Engineer: A phenylalanine sits on one of the target's strands, with a tryptophan nearby and arginines all around. The target is a glyoxalase-like domain-containing protein from Halobacteria: MDPKRQTVSHSPATRLFHLHYNTPDVDGLEAALADVGLPLHRRFGWDDGEFTSLGPDERRPTEWRLRLETLRRGAVDLTLAPGRRFRFDHLGVVTSEFDAVVDRVRRAESEGWSVRDSDGRRPFVITPWGFRVEVHRDDGEVATELVAWETARLLDVRLVVPEEAVEAIRTGLTRVLGPVSELTVASGDVDRPTVPSFTLGGDVLSTPTVVDVASLAATSD

Our starting minibinder has 63 residues: REESEDDFENSEEYRFMREIYDVLQYLVDNFGDEDSDIDEEELKEFRQYARRLLEEMRERERE

This is the structural model for those sequences.
Amino acid sequence: MDPKRQTVSHSPATRLFHLHYNTPDVDGLEAALADVGLPLHRRFGWDDGEFTSLGPDERRPTEWRLRLETLRRGAVDLTLAPGRRFRFDHLGVVTSEFDAVVDRVRRAESEGWSVRDSDGRRPFVITPWGFRVEVHRDDGEVATELVAWETARLLDVRLVVPEEAVEAIRTGLTRVLGPVSELTVASGDVDRPTVPSFTLGGDVLSTPTVVDVASLAATSD
Amino acid sequence: REESEDDFENSEEYRFMREIYDVLQYLVDNFGDEDSDIDEEELKEFRQYARRLLEEMRERERE
């Protein structure tokens, strides 16, 4: 056990880097997000019978069908997928305490928490409140690809939940993940947790920029 | 590393195959979302494609 690590603990062990949304107009929301500083990184989809990946400058073949795309800048990774309506699906975090996080989730199973671990690379933590958290090691492949945290990062991700759930969600997320300084849990008139907005910060922005992703999705229709 | 064309696990080809596999697994995990247009036939296609891709990666790692 290394006591010196405990004395340098002002850097949070767990950091938010990722959000996922479904939307009926991926191209429109993609363009709106690029305009506020979060550009397309890669598209994934079908080319006839082959599942392929296209870079941001590659032309889509005529019959190509999008299934997922990533938008990236610095340490921000946002995914969009086609869907019937705009919907937040999950948060994503990197953590230096990966095994401890997974262990705390497993100890909380009687409270409705669970882990879905497809191949040990990026387990989903399923919360009792109907949203999920994708968990990554801070020395893993995803974290290694997310360079230049000072360049761009998430600052204030606003998780809006029913009022009666606010304290339980704050306490539960802190217990399982530890403090996550980028996350704000707020009440709203919603029937399930959602993330209608987040703040982009970092050296590439002259001022932190609030992104009202729900409004951008509504106007891109 | 410049020393081995046979070092598949460090190749850009492996990274591409791994990226595709991870996306397919993500899509499979999201089946049944009421807002998704993925049907059971496409789910089978994702699973079959992911399985073949994983098997190919494993075979090439042994070489």

Analyst: That is target Phe51, covered by binder Ile20, Val23, Leu24 and Leu27 from the first helix and Phe46 and Tyr49 from the second. An acidic loop between the helices faces target Arg67, Arg85 and Arg87. Every structure and outcome here is computed rather than measured.

Engineer: Is the D22Q+Y26N+N30R+E42Q candidate going to bind worse?

Analyst: Yes, far worse in prediction, with no reliable pose. Binder Asp22 pairs with target Arg121 and Arg122, and binder Glu42 with target Arg65 and Arg67; both swaps remove the charge. The binder also gives up its Tyr26 ring and puts an arginine where Asn30 bonds to target Arg132. Any of these could contribute.

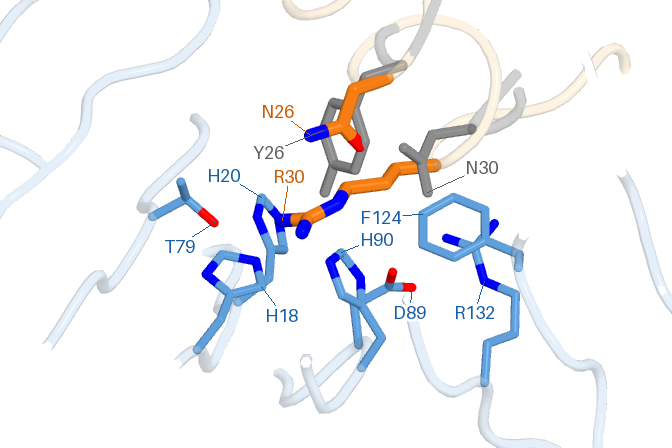
N30R and Y26N laid onto the earlier pose near target His20, His90, Phe124 and Arg132, with old side chains gray, new ones orange and target residues blue. These views use one predicted model apiece and draw its polar contacts as dashes; some don't hold up in repeat predictions, and the text doesn't count them.

Engineer: Is R15K harmful or helpful?

Analyst: Helpful, by prediction, so it becomes the incumbent. Neither side chain holds a steady target contact at this first-helix position. Target Arg87 trades its salt bridge from binder Asp33 to Glu34, but that hardly explains the gain.

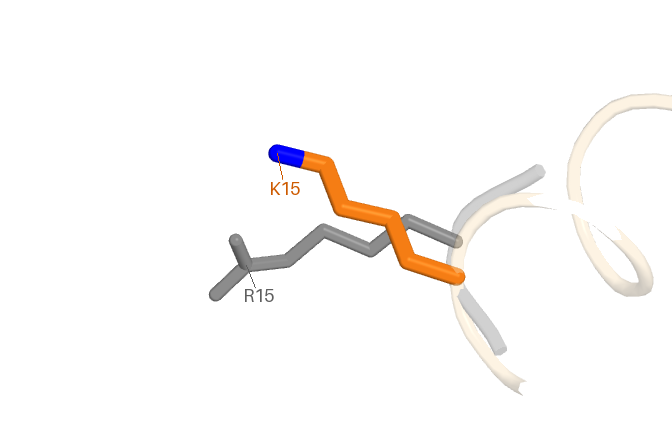
R15K, with no target residue close enough to draw.

Engineer: Imagine the incumbent with D6E+Y26Q+D29M+S36L. How would its affinity compare?

Analyst: Much lower predicted affinity. Binder Tyr26 lies against target His20, Leu68, His90 and Phe124, whereas glutamine keeps only a hydrogen bond to His90. Binder Met29 trades a salt bridge with target Arg116 for packing. In the binder's loops, Leu36 only grazes the target and Glu6 stays clear. The blame can't be divided.

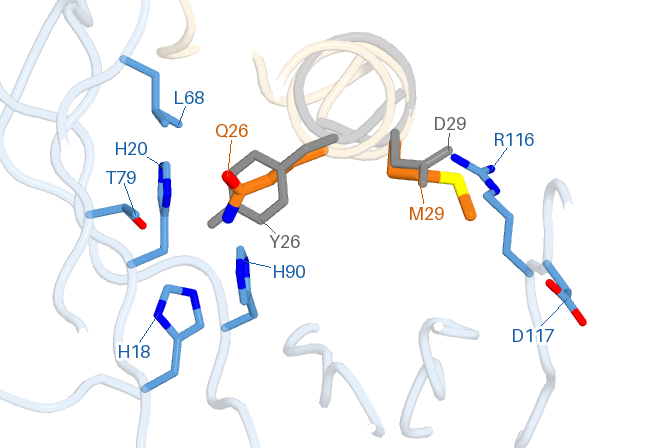
Y26Q and D29M near target His20, Leu68, His90 and Arg116.

Engineer: Should M17L+Y26F+D29M+N30D count as a downgrade?

Analyst: Yes, a large predicted downgrade. Binder Phe26 keeps the ring's packing without the hydroxyl's hydrogen bonds, Met29 again gives up its salt bridge, and Leu17 makes no steady contact. Binder Asp30 pairs with target Arg132 but sits near target Asp89, so repulsion may contribute.

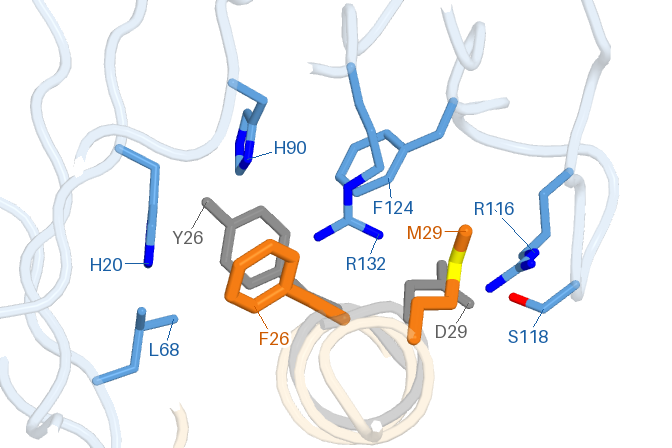
Y26F and D29M near target His20, His90, Arg116 and Phe124.

Engineer: Will Y21L+D35K+Y49M bind worse?

Analyst: Yes, it is modelled as worse. Binder Asp35 forms salt bridges with target Arg85 and Arg87, and lysine puts a like charge beside both, a plausible cost. But binder Leu21 also loses a hydrogen bond to target Asp119, and Met49 one to the backbone of target Phe51.

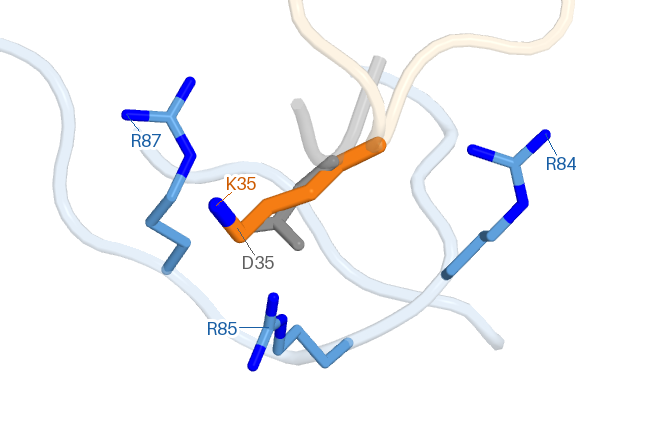
D35K beside target Arg84, Arg85 and Arg87.

Engineer: Does R18Q+Y26F+N30S+S36L harm or help?

Analyst: It apparently helps in the prediction, and all four swaps join the incumbent. Binder Gln18 rests against target Arg121, where arginine brought a like charge. Binder Leu36 now lies against target Asn22, its backbone bonding to target Arg67. Binder Phe26 retains the ring contacts, while Ser30 only brushes target Arg132. Less repulsion and a better-seated loop may explain it. Y26F and S36L each appeared in a losing candidate, so a group's result doesn't convict its members.

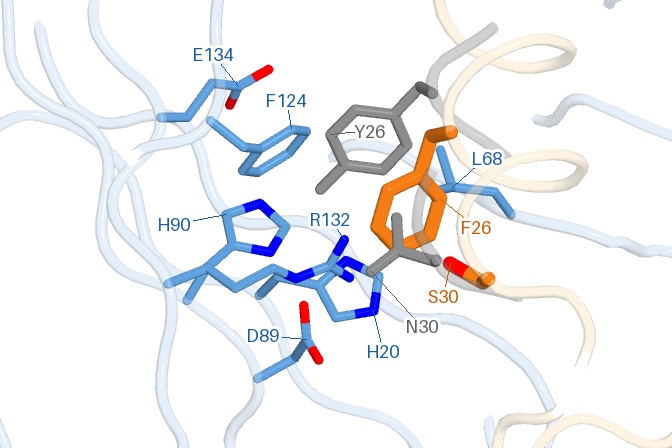
Y26F and N30S near target His20, Leu68, Phe124 and Arg132.

Engineer: Suppose we add F26Q+D29M+D37G+E45M. What happens to affinity?

Analyst: Predicted affinity is roughly unchanged, and the incumbent stays. Binder Gln26 hydrogen-bonds to target His20 and still touches Phe124, while binder Met29 spreads across target Arg116, Asp117 and Phe124. Binder Gly37 gives up contact with target Arg84, and Met45 meets target Trp46 as glutamate did. The ring at 26 seems dispensable in this combination.

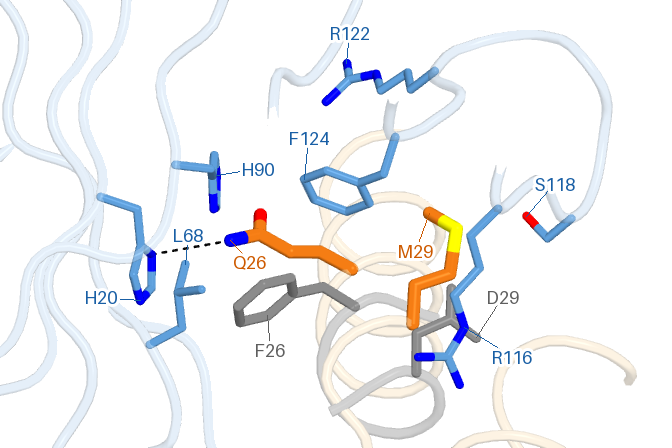
F26Q and D29M near target His20, Arg116 and Phe124.

Engineer: Would E19D+E45M+Y49H be a downgrade?

Analyst: No, a predicted upgrade, and all three carry forward. Binder Asp19 and Met45 keep their predecessors' partners, target Phe44 and Trp46. Binder Tyr49 lay on target Glu50 and Phe51; histidine instead meets Trp46 and bonds to the backbone of Gly49. Methionine and histidine may suit that broad tryptophan ring, though no swap is isolated.

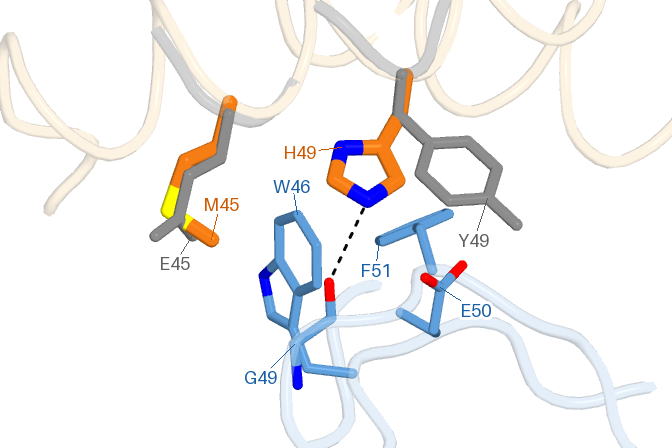
Y49H and E45M near target Trp46, Gly49, Glu50 and Phe51.

Engineer: Is L27F+D29M+F31Y going to bind worse?

Analyst: No, about equally in prediction, so it isn't adopted. Binder position 27 moves from target Phe51 to Arg67 and Leu68, Met29 again exchanges a salt bridge for packing, and Tyr31 has no steady partner. The new contacts may simply offset the old.

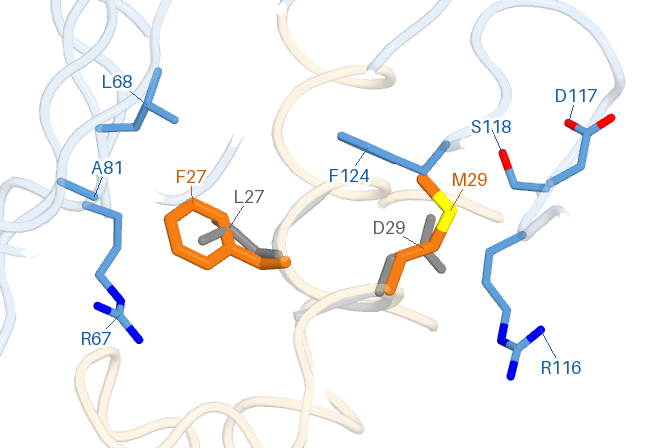
D29M and L27F near target Arg67, Leu68, Arg116 and Phe124.

Engineer: Is D33Y+L36T+D37S+M45V harmful or helpful?

Analyst: Very harmful, the prediction suggests, and no dependable pose emerges. The binder loses the acids that pair with target Arg87 and Arg84, and shortens the side chains resting on target Asn22 and Trp46. Three swaps fall in the central loop, which may not tolerate so much change.

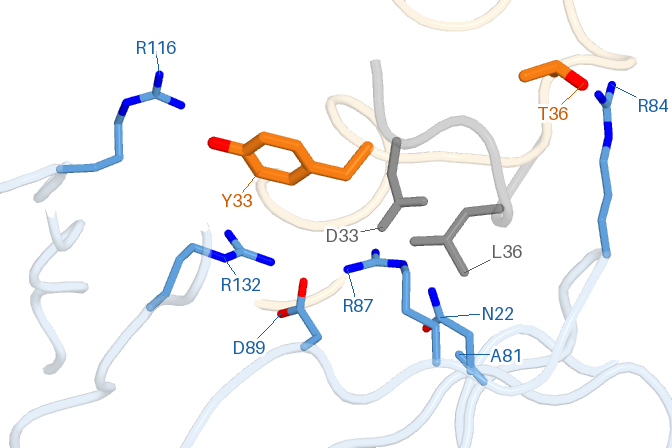
D33Y and L36T laid onto the earlier pose near target Asn22, Arg84, Arg87 and Asp89.

Engineer: Imagine only L36Y differs. How does affinity compare?

Analyst: The expected affinity is lower. Binder Tyr36 keeps leucine's contacts and adds hydrogen bonds to target His20 and Asp89, while binder Asp33 loses its bond to target Asn22. Perhaps the ring crowds the loop; more contacts need not mean a better design.

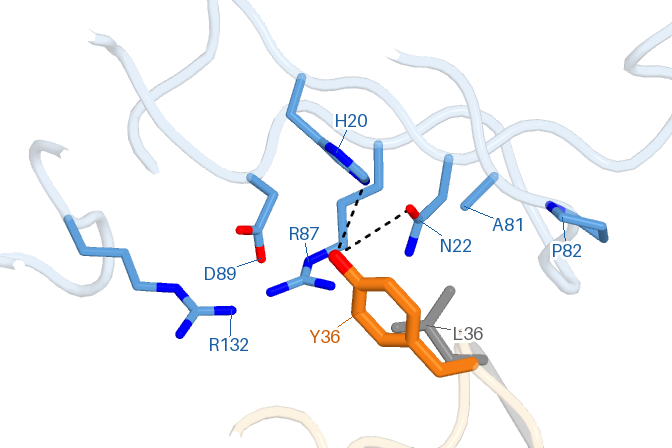
L36Y near target His20, Asn22 and Asp89.

Engineer: Should we consider D35N a downgrade?

Analyst: Yes, a large one in prediction. Binder Asp35 bridges target Arg85 and Arg87 and makes a backbone bond with Arg84. Asparagine, similar in size but neutral, scarcely reaches Arg87. The pose shifts, and even binder Phe26 leaves target Phe124. I infer that this carboxylate anchors the loop, consistent with the loss in the lysine candidate.

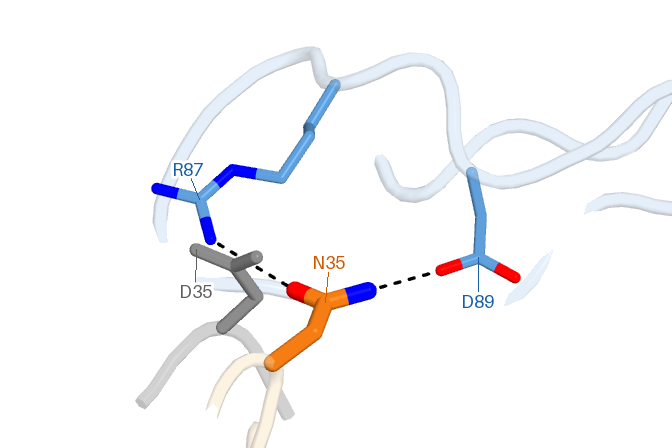
D35N near target Arg87 and Asp89, with the old binder laid onto the new pose.

Engineer: Will D37S+H49L+R52T bind worse?

Analyst: Yes, worse as modelled. Binder Ser37 swaps a salt bridge with target Arg84 for a backbone bond to Arg67. Binder Leu49 still touches target Trp46 but cannot hydrogen-bond to Gly49, and Thr52 loses a faint contact with target Glu50. The lost polar contacts may matter together.

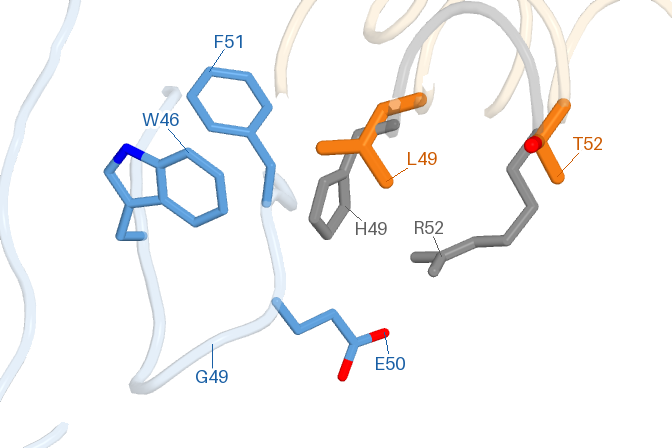
H49L and R52T near target Trp46, Gly49 and Glu50.

Engineer: Does F16Y hurt or help?

Analyst: Neither, by prediction, so phenylalanine stays. Binder Phe16 leans on target Arg42, whereas tyrosine meets target Ser53 and bonds to its backbone. Either ring seems acceptable.

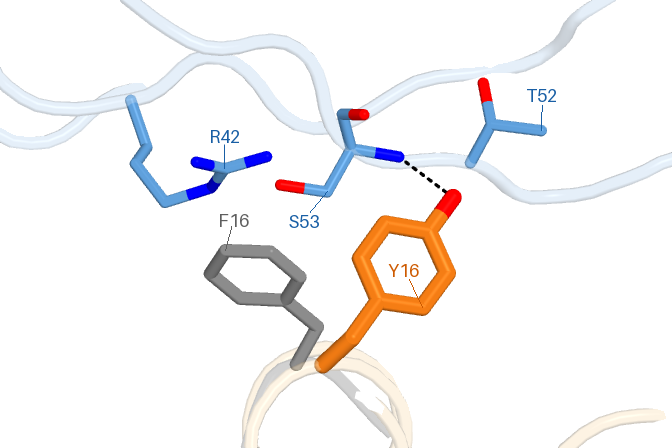
F16Y near target Arg42, Thr52 and Ser53.

Engineer: Picture the incumbent with Q18R+D29M+D33N+D37G. How does it compare?

Analyst: Comparable predicted affinity, so nothing changes. Binder Arg18 approaches the like charges of target Arg121 and Arg122 but pairs with Glu141 and Glu145. The other swaps remove salt bridges to target Arg116, Arg87 and Arg84. Gains may offset losses, but those three binder acids look replaceable here.

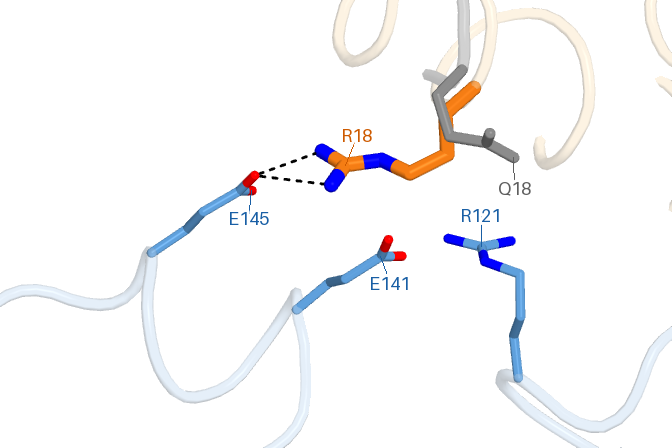
Q18R near target Arg121, Glu141 and Glu145.

Engineer: Is D22E+L27H+E34P+E42Q a downgrade?

Analyst: Yes, a severe predicted downgrade, without a trustworthy pose. Binder Glu22 keeps its charge but lengthens the side chain, His27 makes a contact with target Phe51 polar, and Pro34 constrains a backbone that bonds to target Arg84. Binder Gln42 again removes the acid facing target Arg65 and Arg67. No single cause stands out.

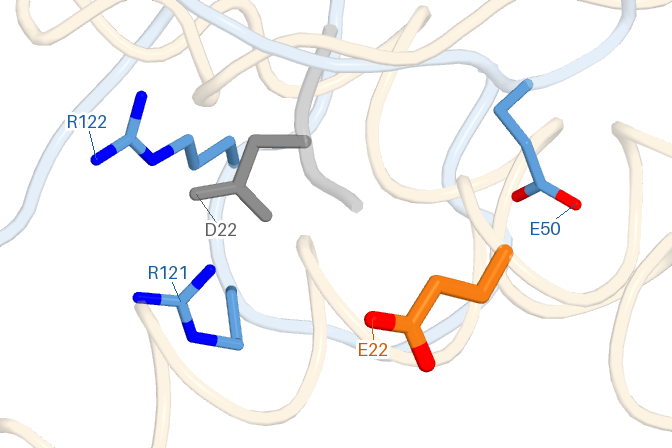
D22E laid onto the earlier pose near target Glu50, Arg121 and Arg122.

Engineer: Is G32D going to bind worse?

Analyst: Yes, far worse in prediction, and the pose becomes uncertain. Binder Gly32 has no steady target contact, so lost contacts don't explain it. Glycine permits backbone angles that other residues resist, and the loop may need one here.

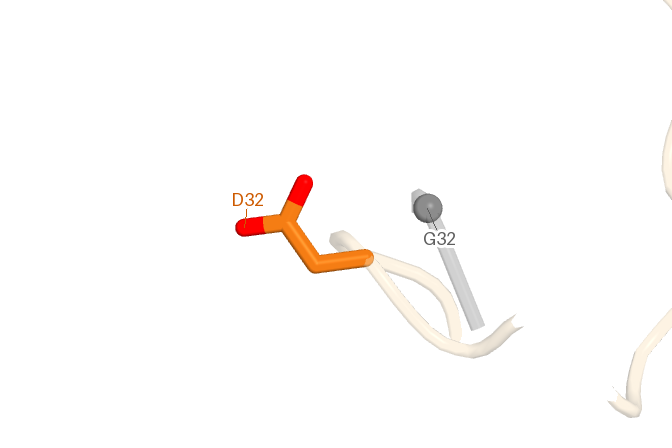
G32D, with no target residue close enough to draw.

Engineer: Which design comes out best overall?

Analyst: The incumbent with R15K+R18Q+E19D+Y26F+N30S+S36L+E45M+Y49H, predicted to be far better than the start, with a confidently modelled interface: REESEDDFENSEEYKFMQDIYDVLQFLVDSFGDEDLDIDEEELKMFRQHARRLLEEMRERERE

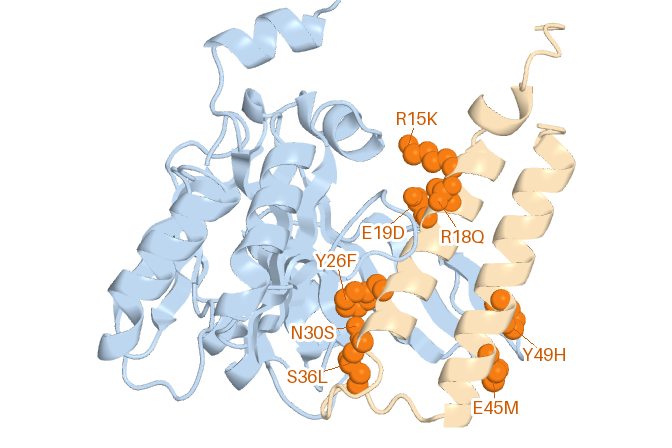
The whole final complex, target pale blue and binder pale orange, with side chains that differ from the start as orange spheres.

Engineer: So what does this target want from a binder?

Analyst: The predictions favor a nonpolar face bordered by acids. Binder Ile20, Val23, Leu24, Leu27 and Phe46 cover target Phe51, though of these only 27 is varied. Binder Phe26 lies against target His20, Leu68, His90 and Phe124, with glutamine tolerated in one combination. Binder Met45 and His49 meet target Trp46.

The clearest preferences are in the binder's loop: aspartate at 35 for target Arg85 and Arg87, glycine at 32, and leucine over tyrosine at 36. Lysine beats arginine at binder position 15, and in the final model pairs with target Glu145. Binder Asp22 and Glu42 each engage a pair of target arginines and look worth keeping, although they only change in groups. The acids at binder positions 29, 33 and 37 are more negotiable. The predictions argue against neutralizing Asp35, replacing Gly32 with aspartate, or adding bulk at 36 just to gain hydrogen bonds.